# Interface swaps in a minibinder against a RiboL-PSP-HEPN domain

A tyrosine at the very end of the target chain marked one edge of the binding site, which ran across helices bearing both hydrophobic and charged side chains. The target was a RiboL-PSP-HEPN domain-containing protein from Pseudomonadota, possibly a single domain of it.

Target sequence: MNLVEQALEAALPKLAMDFFVVFSRFECALKRSGRYAIGNDDRVDPDWDSFARDLGPDFLSDVIAQGIAPVLVGKPPKKQVKLADGTLGWKDMGAVKNTVDLFLAIRRVRNNLAHGAKYQDGGAGHADFVEGSERDDVLLGQSMAVMTLALEVRPDIHGFFRRY

Starting 70-residue minibinder: MAKYSIEITLEDDGEVRLELEIEGDDPDIDAAVELLQETLQEAEVKYGLTLKQAFDAIVQFHEQFDEQVQ

The binder presented two helices, with contacts running from I29 to E44 on the first and from L51 to V69 on the second. Each trial was compared with the baseline, the best design up to that point. All structures and effects on binding were computed rather than measured.

## Trial 1: F65R

The predicted binding outcome for F65R was a loss. On the second helix, F65 had rested against target Y164, whereas the arginine variant could not be placed reliably. Losing an aromatic pairing was the likely cost.

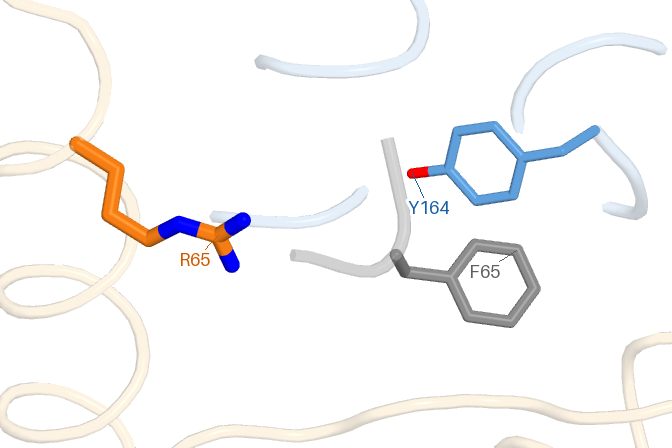
F65R overlaid on the earlier pose near target Y164, with the old side chain gray, the new one orange and the target blue. Only one of the repeated predictions is pictured each time, with dashes for its possible hydrogen bonds; a bond that most other predictions lack is treated as absent in the text.

## Trial 2: F55Y

The F55Y variant gained greatly in predicted affinity and became the baseline. Tyrosine preserved this second-helix position's packing against target F20 and R110 and added a hydrogen bond to R110, suggesting that the site suited a ring with a polar tip. Elsewhere, binder Q41 met target L12, and binder K52 met target H115.

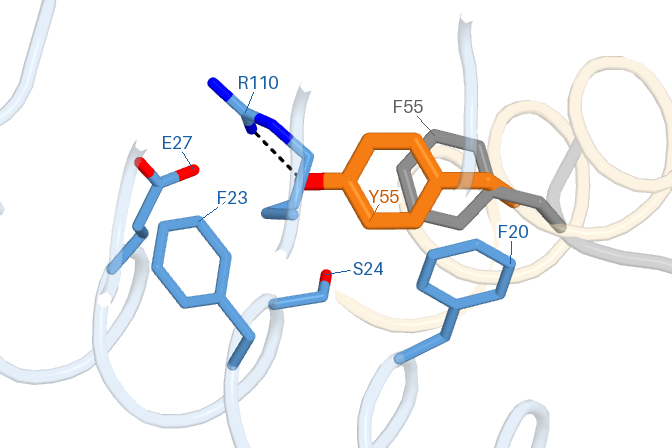
F55Y among target F20, F23, S24, E27 and R110.

## Trial 3: E44K

The computed verdict on E44K was much improved binding, and the swap was kept. On the first helix, glutamate had touched target L12; lysine also reached A10 in that loop, perhaps through its longer hydrocarbon stem. Binder K52 gained a backbone hydrogen bond with target A114, and binder A54 settled against target L12.

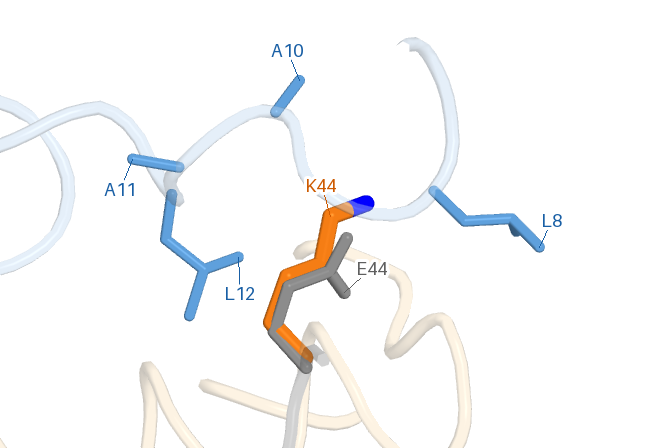
E44K beside target L8, A10, A11 and L12.

## Trial 4: K44F

With K44F, the binder was expected to bind far worse. The ring gave up lysine's contacts with target A10 and L12 and only grazed target P13. Although binder L40 reached target M17, binder A54 lost target L12 and M17. A rigid ring apparently fitted this loop poorly.

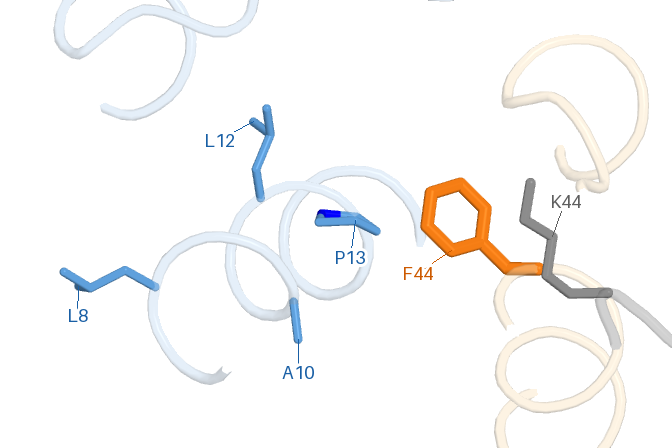
K44F beside target L8, A10, L12 and P13.

## Trial 5: L51P

The binder bearing L51P was predicted to hold the target far more weakly than the baseline. Leucine had nestled against target F20 and L113, but the variant had no dependable pose. Proline, which lacks a backbone amide hydrogen, may have disturbed the second helix while removing hydrophobic packing.

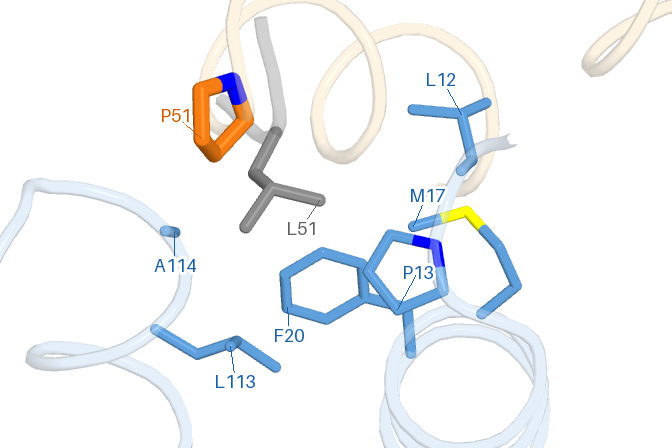
L51P overlaid on the earlier pose near target P13, F20 and L113.

## Trial 6: Y55T and F65D

The modelled outcome for Y55T with F65D was a large loss. Binder Y55 had engaged target F20, R110 and A114, and binder F65 had met target Y164. Without these rings no convincing complex emerged, though this trial could not apportion the damage.

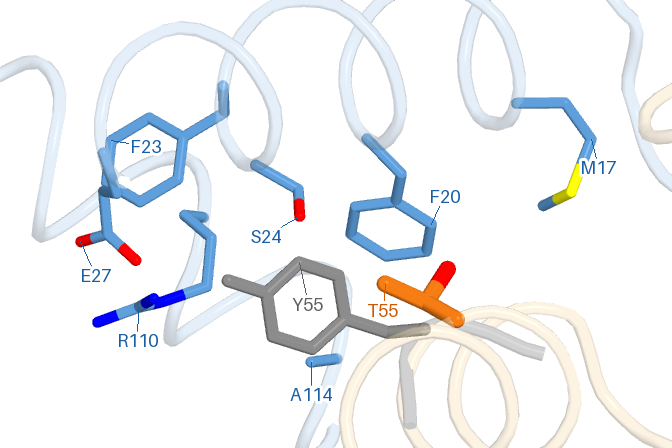
Y55T overlaid on the earlier pose near target F20, R110 and A114.

## Trial 7: Q37N and D66E

The variant with Q37N and D66E lost predicted affinity. On the first helix, the shorter asparagine dropped the hydrogen bond to target D18 and merely brushed target V21. On the second, glutamate kept the salt bridge to target R32 but lost contact with target Y164. Either change in length could have been responsible.

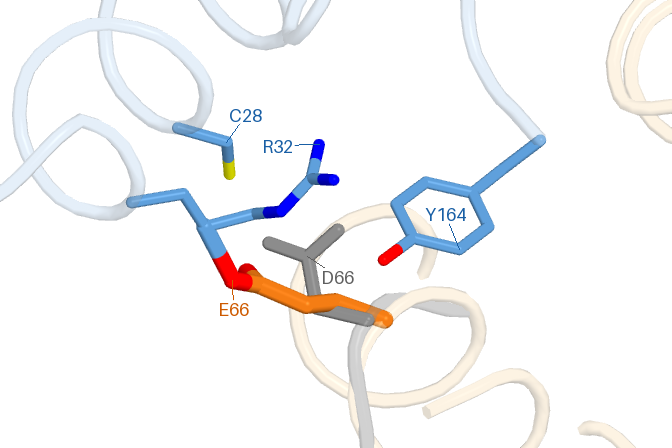
D66E beside target C28, R32 and Y164.

## Trial 8: Q41M

The computed verdict on Q41M was much weaker binding. From the first helix, glutamine had lain against target L12 and hydrogen-bonded to its backbone. Methionine, lacking the amide, made no lasting contact, and binder A54 also lost target L12. The glutamine probably helped anchor this loop.

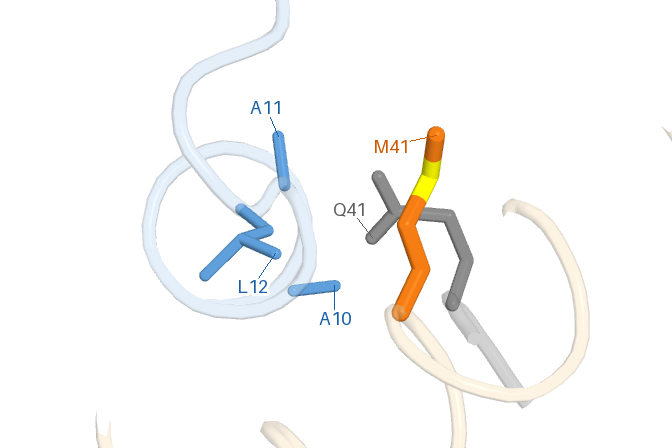
Q41M beside target A10, A11 and L12.

## Trial 9: I58W

With I58W, binding was expected to be far poorer. Isoleucine had fitted against target F20 and V21 from the middle of the second helix. The variant's placement was uncertain, plausibly because tryptophan was too bulky for that space.

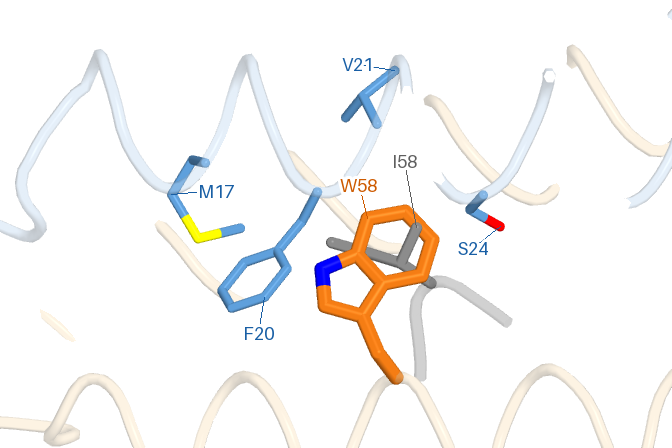
I58W among target M17, F20, V21 and S24.

## Trial 10: K52E

The binder bearing K52E was predicted to hold about as well as the baseline, which stayed unchanged. Both residues touched target H115 and made a backbone-to-backbone hydrogen bond with target A114; glutamate added a hydrogen bond to H115. Reliance on the backbone might explain why charge reversal mattered little.

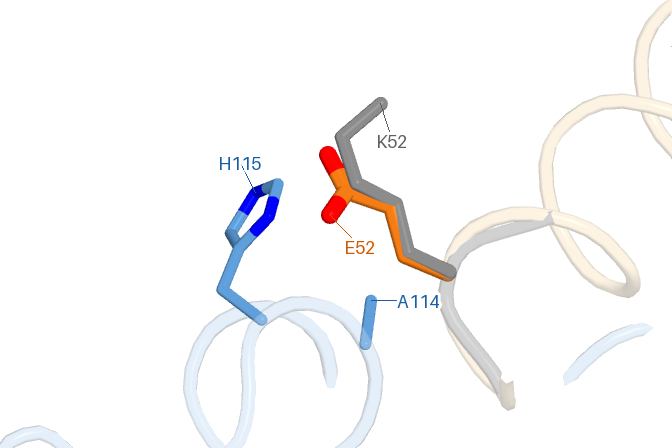
K52E beside target A114 and H115.

## Trial 11: Q37E and V59A

The predicted outcome for Q37E with V59A was a loss. Glutamate formed a salt bridge with target K14 but replaced the hydrogen bond to target D18 with a close, presumably repulsive, pairing of negative charges. Binder position 59 only skimmed target S24 in either form. New contacts from binder Y55 to target S24 and E27 did not compensate.

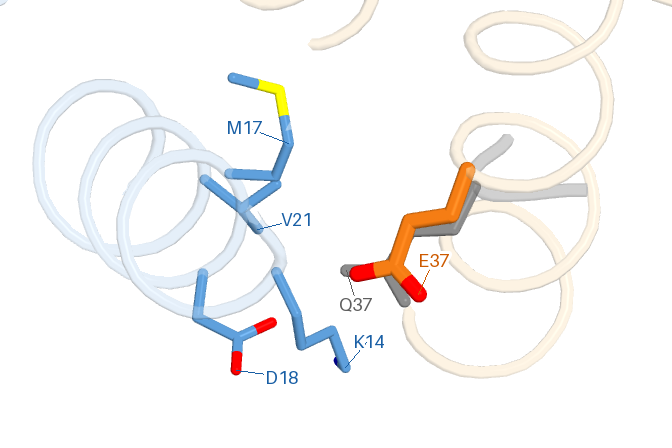
Q37E among target K14, M17, D18 and V21.

## Trial 12: I29T and E63Q

The variant with I29T and E63Q lost much of its predicted affinity and had no reliable pose. Binder I29 had leaned on target R25 and Y164, whereas binder E63 had scarcely reached target C28. This made the smaller, more polar threonine the likelier cause, although neither swap was tested alone.

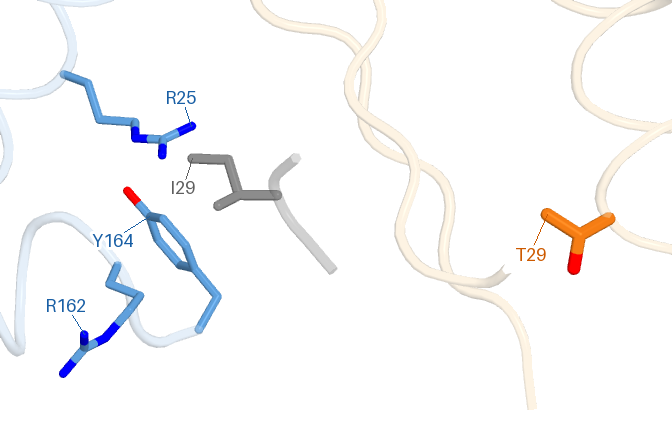
I29T overlaid on the earlier pose near target R25, R162 and Y164.

## Trial 13: Y55T

The computed verdict on Y55T alone was far worse binding, again without a trustworthy pose. This swap therefore did not need F65D to cause a large loss. Threonine offered a hydroxyl but was presumably too short to cover target F20 and A114 or bond to target R110.

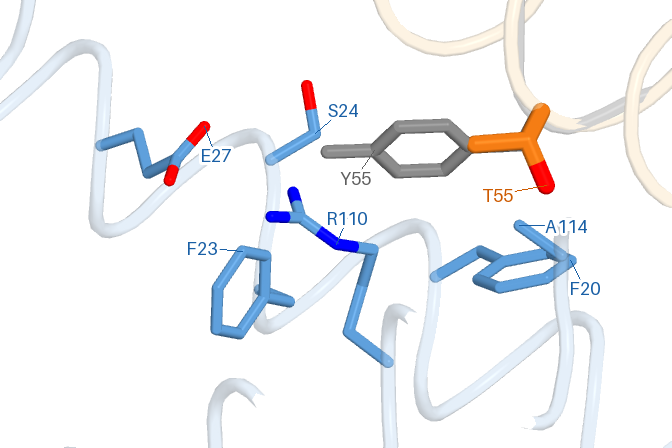
Y55T overlaid on the earlier pose among target F20, E27, R110 and A114.

## Trial 14: V33T and Q37K

With V33T and Q37K, the binder was expected to bind better, and both first-helix swaps entered the baseline. Threonine kept valine's contact with target V21, while lysine turned the hydrogen bond to target D18 into a salt bridge. Charge complementarity was a plausible explanation, consistent with the variants carrying N37 and E37, but neither swap was isolated.

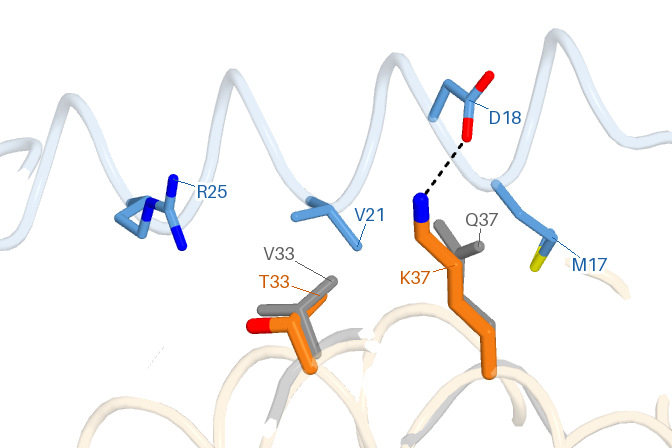
Q37K and V33T beside target M17, D18, V21 and R25.

## Trial 15: L51E

The binder bearing L51E was predicted to hold less well than the baseline. Glutamate still met target F20 and L113, exchanged target E131 for A114, and formed a salt bridge with target K118. Despite further gains along the first helix, binder T33 lost target V21, and binder A54 lost target L12 and M17. Placing a charge in hydrophobic surroundings may have outweighed the new interactions.

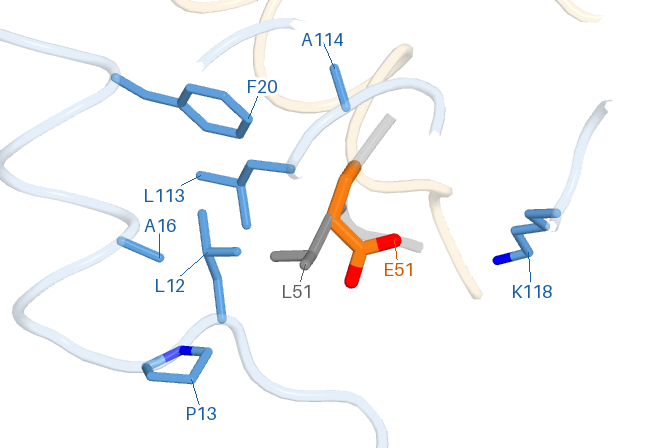
L51E among target F20, L113, A114 and K118.

## Trial 16: Q41N and V59T

The modelled outcome for Q41N with V59T was a loss. Asparagine hardly reached target A11 and L12 and lacked glutamine's bond to the L12 backbone. Binder position 59 remained marginal at target S24. Binder L51 gained target P13, while binder T33 lost target V21. Shortened reach at position 41 was a likely but unproven cause.

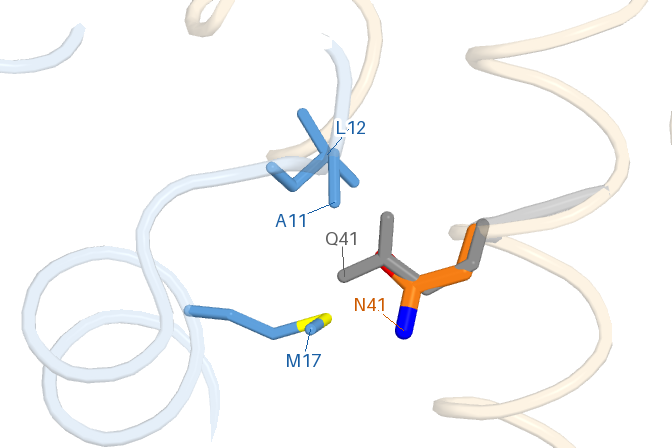
Q41N beside target A11, L12 and M17.

## The design with V33T, Q37K, E44K and F55Y

The best design came from trial 14 and was predicted to bind far better than the start, with a confidently modelled interface.

Final sequence: MAKYSIEITLEDDGEVRLELEIEGDDPDIDAATELLKETLQEAKVKYGLTLKQAYDAIVQFHEQFDEQVQ

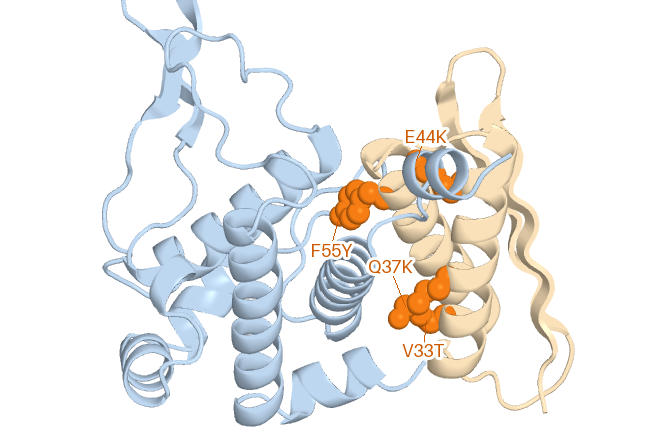
The final complex, with the target pale blue, the binder pale orange and the side chains that differ from the start as orange spheres.

On the binder's second helix, the predictions favored L51, Y55 and I58 gathered around target F20, with the tyrosine also bonding to target R110. On the first, they favored glutamine at 41 and lysine at 44 against the target's L12 loop, and lysine at 37, tested together with T33, opposite target D18. Binder I29, F65 and V69 surrounded target Y164, while binder D30 and D66 paired with target R25 and R32, respectively. Binder position 52 accepted either charge.

The predictions disfavored replacing the rings at 55 or 65, adding bulky aromatics at 44 or 58, placing proline or glutamate at 51, and losing the amide at 41. Less certainly, because the swaps came in pairs, they also disfavored shorter side chains at 29, 37 or 41 and a negative charge facing target D18.